# Mutating a minibinder against a CENP-V/GFA domain protein

The target was a CENP-V/GFA domain-containing protein from Roseobacteraceae, or possibly one domain of it.

Target sequence: MALDVSGKCMCGAVSYSASVAEPELGACHCSMCRRWSGGVYLGVAIKPDAIRFEGNDNIQVFKSSPWAERAFCKTCGSNLYYRVTAPGEHHGIYHIGAGTMDDQKGLTLSQQLFIDQKPSGYSFAETTTDLTQAQVEALFGGAAET

Starting binder: YLSGLSLDEKVDAFEEAMQAVMENEMRRAAEEGGPSEEAMERLMRFMMSFMLNARQVMPELFMEFMRRLMQ

The two are predicted to dock like this:
């Protein structure tokens, strides 16, 4: 059921181990995620008590909105995660960048968020649950990050 | 967020979003060869997660949503 994973930044100064309860990838097409990552952000949701980081001194956190913070490695610049800081059921959840994981076997793309903001030049082949910005806001009460 | 919306309009939007998730999951199940126990469990997890979150952060919306369900 749960999937054990590990990962690191490009230079290795930051690493983590985690247990993923739901081994699914989510794609975020919001403008902030695209600007931050250089494309679509593919993340894996991990509960705060299910992840442990090594190299915390090398993690730089940027509070990107009242609802979320984004983190990267100070040394190599690898984006690591965004983390929900808004109150609610999702508070504290990490969305680890799938590209930082040592092995992505077992992960399936299941959701696309902010699908109305996706650039038209590409599409994913998988059938996914697609939510527009309005739908994300309706379900999460404005807790969703752009 | 949507500051101009009434409670009824917010609940309508919540219901529409919940319905969209349900319809998408049923479509995925059909492409996987029909509904499986895993697909139904996944759908139930989505629905429960949205309701639990709404109860915590949008309690008036949650109460009205539940009232509509009981009619």
């Amino acid at each position: 059921m749960a999937l054990d994973v590990s990962g690191k930044c490009m230079c290795g100064a930051v690493s983590y181990s985690a247990s993923v309860a739901e081994p699914e990838l989510g794609a975020c097409h919001c403008s902030m995620c695209r600007r931050w990552s250089g494309g679509v952000y593919l993340g894996v949701a991990i509960k705060p008590d299910a992840i442990r980081f090594e190299g915390n001194d090398n993690i730089q956190v940027f509070k990107s909105s009242p609802w979320a913070e984004r983190a990267f490695c100070k040394t190599c610049g690898s984006n690591l995660y965004y983390r929900v800081t808004a109150p609610g059921e999702h508070h504290g959840i990490y969305h680890i960048g799938a590209g930082t994981m040592d092995d992505q076997k077992g992960l399936t793309l299941s959701q696309q968020l902010f699908i109305d903001q996706k650039p038209s030049g590409y599409s994913f082949a998988e059938t996914t649950t697609d939510l527009t910005q309005a739908q994300v806001e309706a379900l999460f009460g404005g807790a969703a990050e752009t | 967020y949507l500051s101009g919306l009434s409670l009824d309009e917010k609940v309508d939007a919540f219901e529409e979003a919940m319905q969209a998730v349900m319809e998408n999951e049923m479509r995925r199940a059909a492409e996987e060869g029909g509904p499986s126990e895993e697909a139904m469990e996944r759908l139930m997890r989505f629905m429960m997660s949205f309701m639990l979150n709404a109860r915590q952060v949008m309690p008036e919306l949650f109460m009205e949503f539940m009232r509509r369900l009981m009619q």

All structures and outcomes came from computational prediction, and none was measured.

## Step 1: R28H and M58L

Binder R28, in helix 1, lay against target S110, T127 and T128 and hydrogen-bonded to the T127 backbone. Binder M58, in a loop, touched target G141. The double mutant was predicted to grip far less tightly than the start. It could not be placed reliably, and neither mutation could be blamed alone.

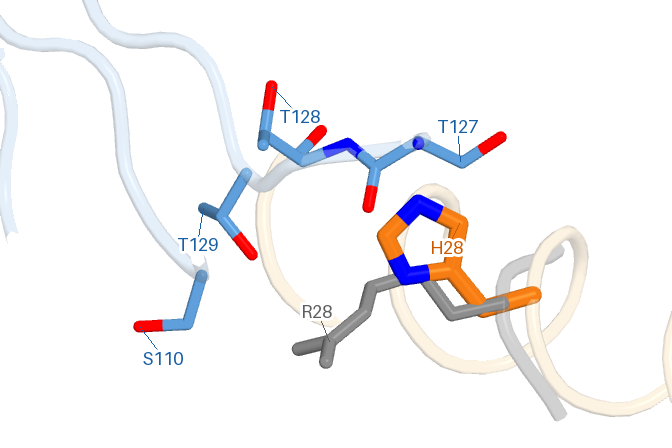
R28H laid onto the earlier pose near target S110, T127, T128 and T129, with the old side chain gray, the new one orange and target residues blue. Throughout, dashed lines are the polar contacts of just the one model drawn; some don't hold up in repeat predictions, and the text doesn't count them.

## Step 2: R42K

Binder R42, in helix 2, grazed target E24. With lysine there, predicted binding stayed about flat, and the start remained the current lead. K42 formed a salt bridge with E24, perhaps offset by binder R45 losing its packing against target E22.

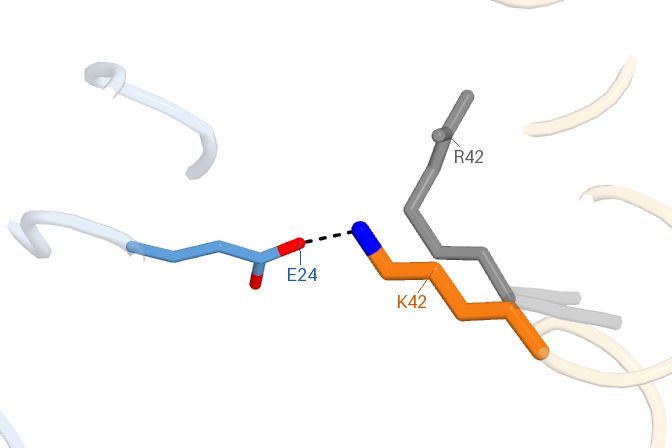
R42K beside target E24.

## Step 3: A17P

Binder A17, in helix 1, rested against target Q135 and L139. The prediction marked A17P as probably a far worse binder. No dependable binding geometry emerged, plausibly because proline lacks the amide hydrogen that a helix needs.

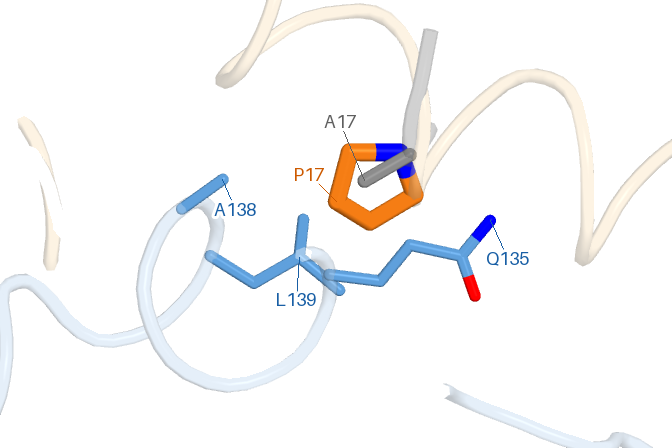
A17P laid onto the earlier pose near target Q135, A138 and L139.

## Step 4: A20E and V57T

Binder A20, in helix 1, brushed target Q135, while V57, in helix 2, lightly touched target P87, G88 and F140. This form's computed grip was much looser, and its placement was uncertain. Either added polar group may have been costly to bury.

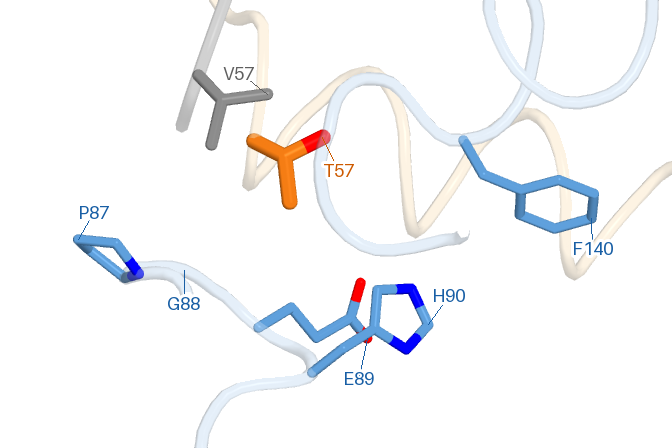
V57T among target P87, G88, E89, H90 and F140.

## Step 5: Y1G

Y1, in the binder's N-terminal loop, leaned on target E137, G141 and G142. When glycine replaced it, predicted binding went up, and this variant became the current lead. G1 only skimmed E137, but binder L2 now met that residue. Binder R28 also gained a hydrogen bond to target T129, and binder M58 reached target F140. Removing the ring may have let the binder settle better.

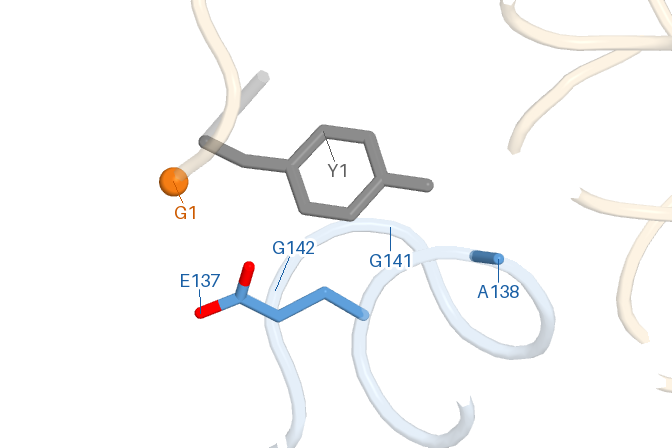
Y1G near target E137, A138, G141 and G142.

## Step 6: G1M and F14R

Binder G1 made scant contact with target E137, and F14, in helix 1, sat against target L139. The pair was modelled as a much poorer binder, with no trustworthy placement. A charge beside hydrophobic L139 was a plausible cause, although F14R was never tested alone.

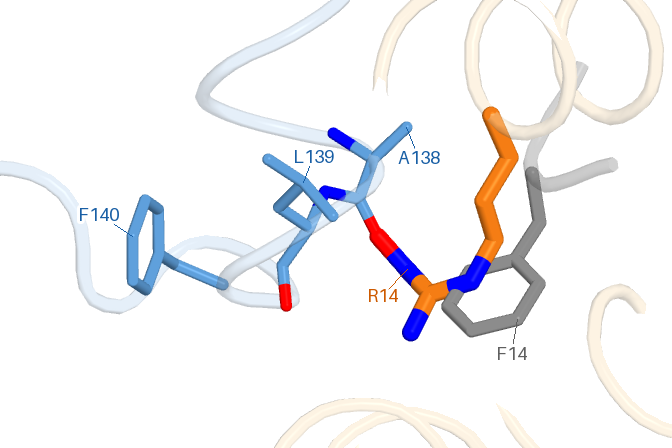
F14R near target A138, L139 and F140.

## Step 7: Q56R

Binder Q56, in helix 2, touched target G88 and hydrogen-bonded to target E89. The Q56R form was expected to hold less tightly. Arginine kept the G88 contact and made a salt bridge with E89, but the binder shifted. Helix 1 gained packing on the target helix while losing hydrogen bonds to target S110, T129 and D130, losses that may have outweighed the gains.

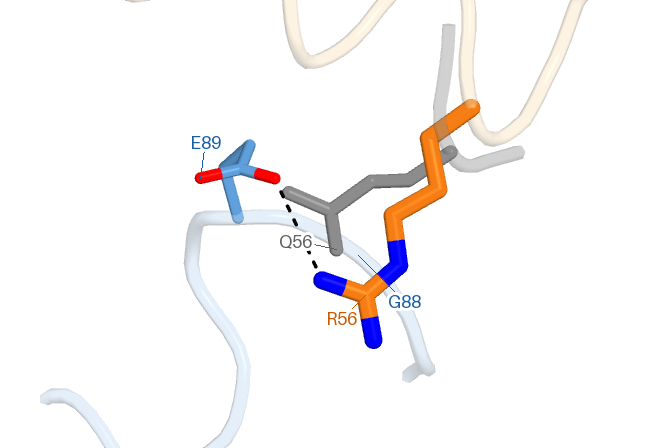
Q56R beside target G88 and E89.

## Step 8: V57W

Binder V57 lay just within reach of target P87, G88 and F140. With tryptophan there, computed binding fell steeply, and the arrangement of the complex became uncertain. The large ring probably lacked room between the target's loop and helix.

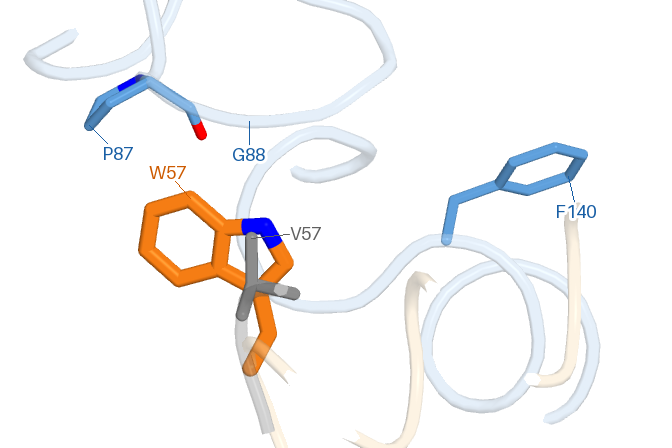
V57W near target P87, G88 and F140.

## Step 9: A13V

Binder A13, in helix 1, only brushed target A138. A13V was predicted to be a better binder and joined Y1G in the current lead. Valine nestled against target A134 and Q135. The binder shifted, bringing its F14 onto target A138 and giving its L2 a backbone hydrogen bond to target E137. The same hydrogen bonds were lost as in step 7, but here fuller packing apparently compensated.

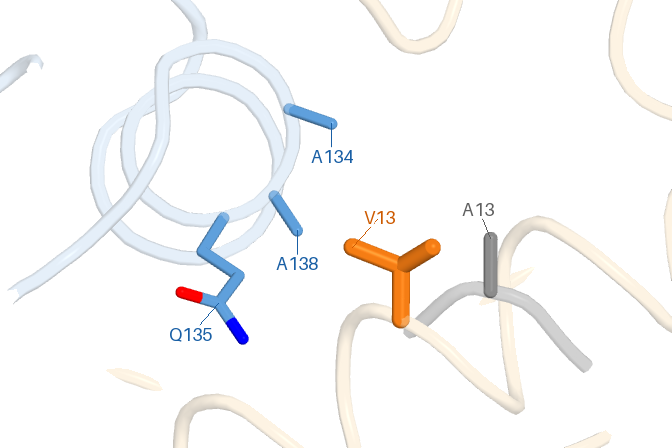
A13V near target A134, Q135 and A138.

## Step 10: F50L

Binder F50, in helix 2, pressed against target L139 and F140. The F50L form gripped less tightly in the prediction. Leucine still touched both, so the list of partners did not explain the decline. The broader aromatic ring may have covered this hydrophobic patch better.

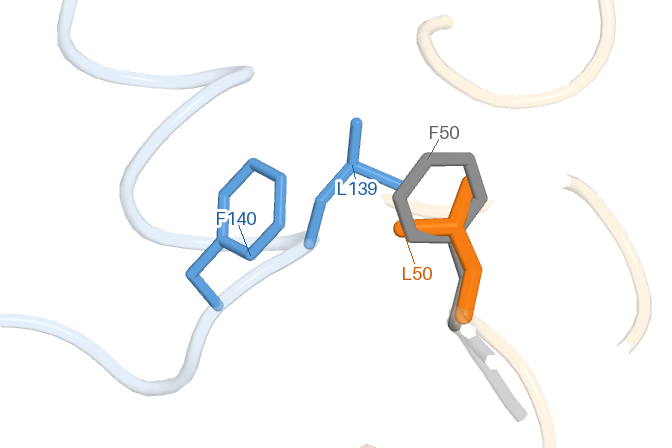
F50L beside target L139 and F140.

## Step 11: M58E

In the current lead, binder M58 rested on target A138. Once it became glutamate, predicted binding dropped sharply. E58 held no lasting contact with the target, probably because a carboxylate preferred water to this nonpolar spot.

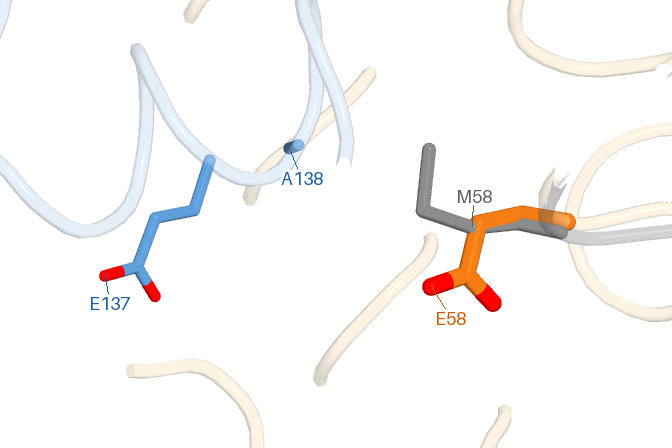
M58E near target E137 and A138.

## Step 12: E38Q and R42E

In binder helix 2, E38 grazed target M1, while R42 touched target E22 and formed a salt bridge with target E24. The computed verdict was a weaker binder. Q38 had no stable partner, E42 sat near the like-charged E22, and binder R45 lost its salt bridge to E22. Repulsion was a likely cause, though the mutations were not separated.

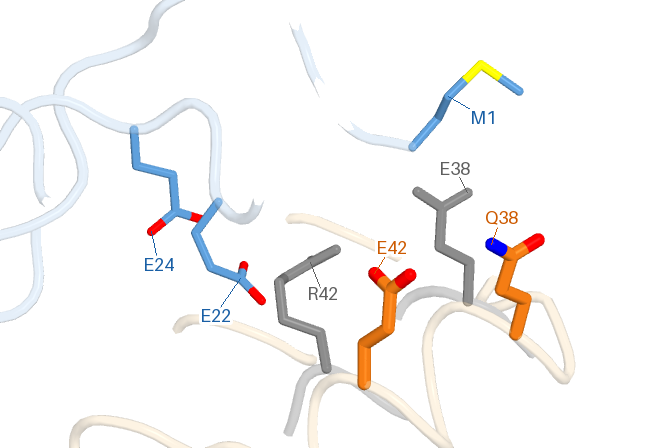
R42E and E38Q near target M1, E22 and E24.

## Step 13: L2I

Binder loop residue L2 lay against target A134, E137 and A138, with a backbone hydrogen bond to E137. The L2I form was predicted to hold more loosely. Those contacts all survived, and binder E16 gained a hydrogen bond to target Q135, leaving the decline unexplained.

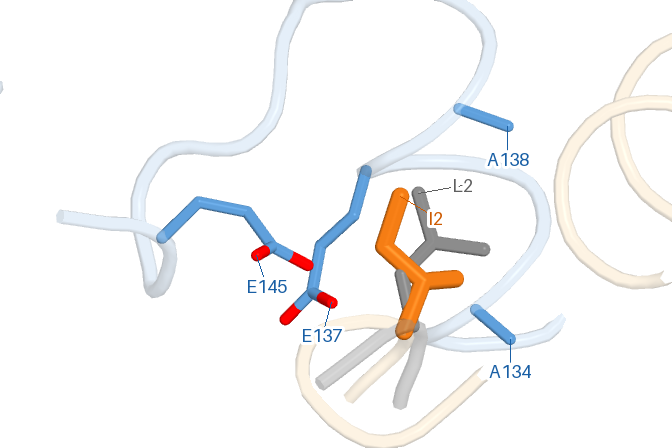
L2I near target A134, E137, A138 and E145.

## Step 14: N53M

Binder N53, in helix 2, hydrogen-bonded to the backbones of target E89 and L139 and touched target H90. With methionine in its place, expected binding went far down. No reliable complex was found, probably because methionine could not reproduce the amide's links to both loop and helix.

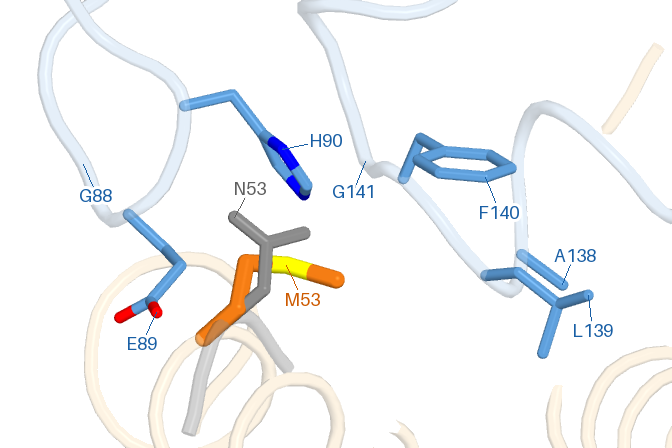
N53M among target E89, H90, L139, F140 and their neighbours.

## Step 15: F46K and L52R

In binder helix 2, F46 lay against target E22 and L52 against target E89. The pair was predicted to make a better binder, and both entered the current lead. K46 formed a salt bridge with target E24, while R52 stayed against E89 and added a salt bridge to it. Positive charges likely suited these acidic surfaces, but neither mutation could be credited alone.

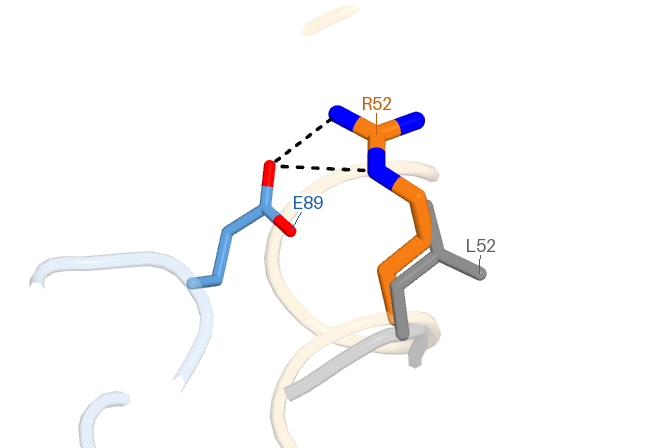
L52R beside target E89.

## Step 16: V13A

Binder V13 sat against target A134 and Q135. The V13A form had a far weaker predicted grip, so valine stayed. Alanine still reached both residues, and the contacts did not account for so large a drop. Together with step 9, the result suggested that valine filled this site more completely.

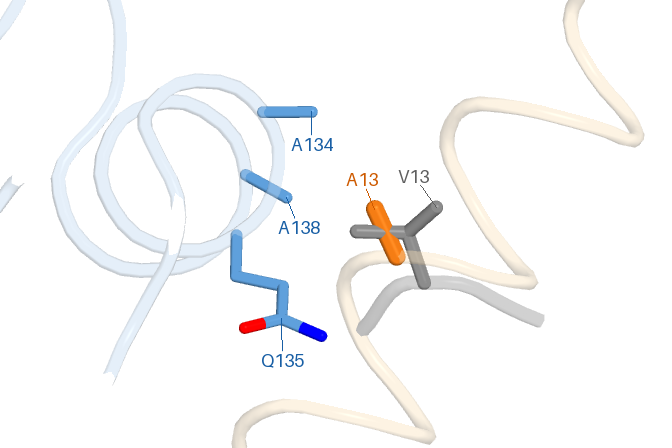
V13A near target A134, Q135 and A138.

## What the predictions favored

The best design came from step 15 and carried Y1G, A13V, F46K and L52R. It was predicted to bind far better than the start, with a confidently modelled interface.

Final binder: GLSGLSLDEKVDVFEEAMQAVMENEMRRAAEEGGPSEEAMERLMRKMMSFMRNARQVMPELFMEFMRRLMQ

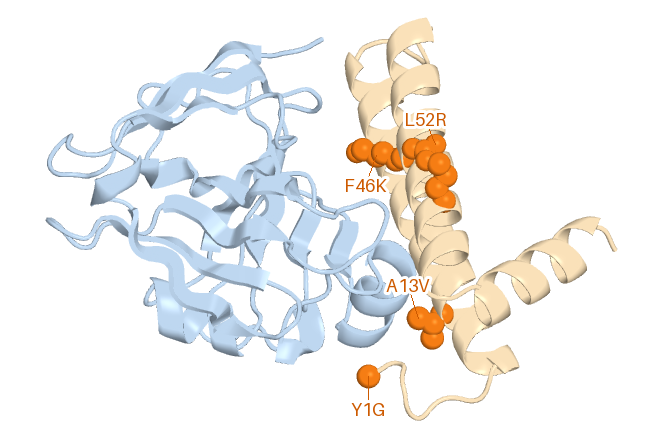
The final complex, with the target pale blue, the binder pale orange and side chains that differ from the start as orange spheres.

Against the target helix around A134 to F140, the predictions favored nonpolar binder residues: valine at 13, phenylalanine at 50, leucine at 2 and methionine at 58, alongside F14, A17 and M18. Glycine was preferred to tyrosine at binder position 1.

At the target loop around E89, they favored the hydrogen-bonding amides of binder N53 and Q56. Basic residues at binder positions 42, 45, 46 and 52 appeared to suit target E22, E24 and E89, although arginine at 56 showed that a new salt bridge was no guarantee of improvement.

The predictions argued against proline at binder position 17, great bulk at 57, negative charge at 58 and probably at 42, and loss of the amide at 53. Even the conservative swaps L2I and F50L lowered predicted binding.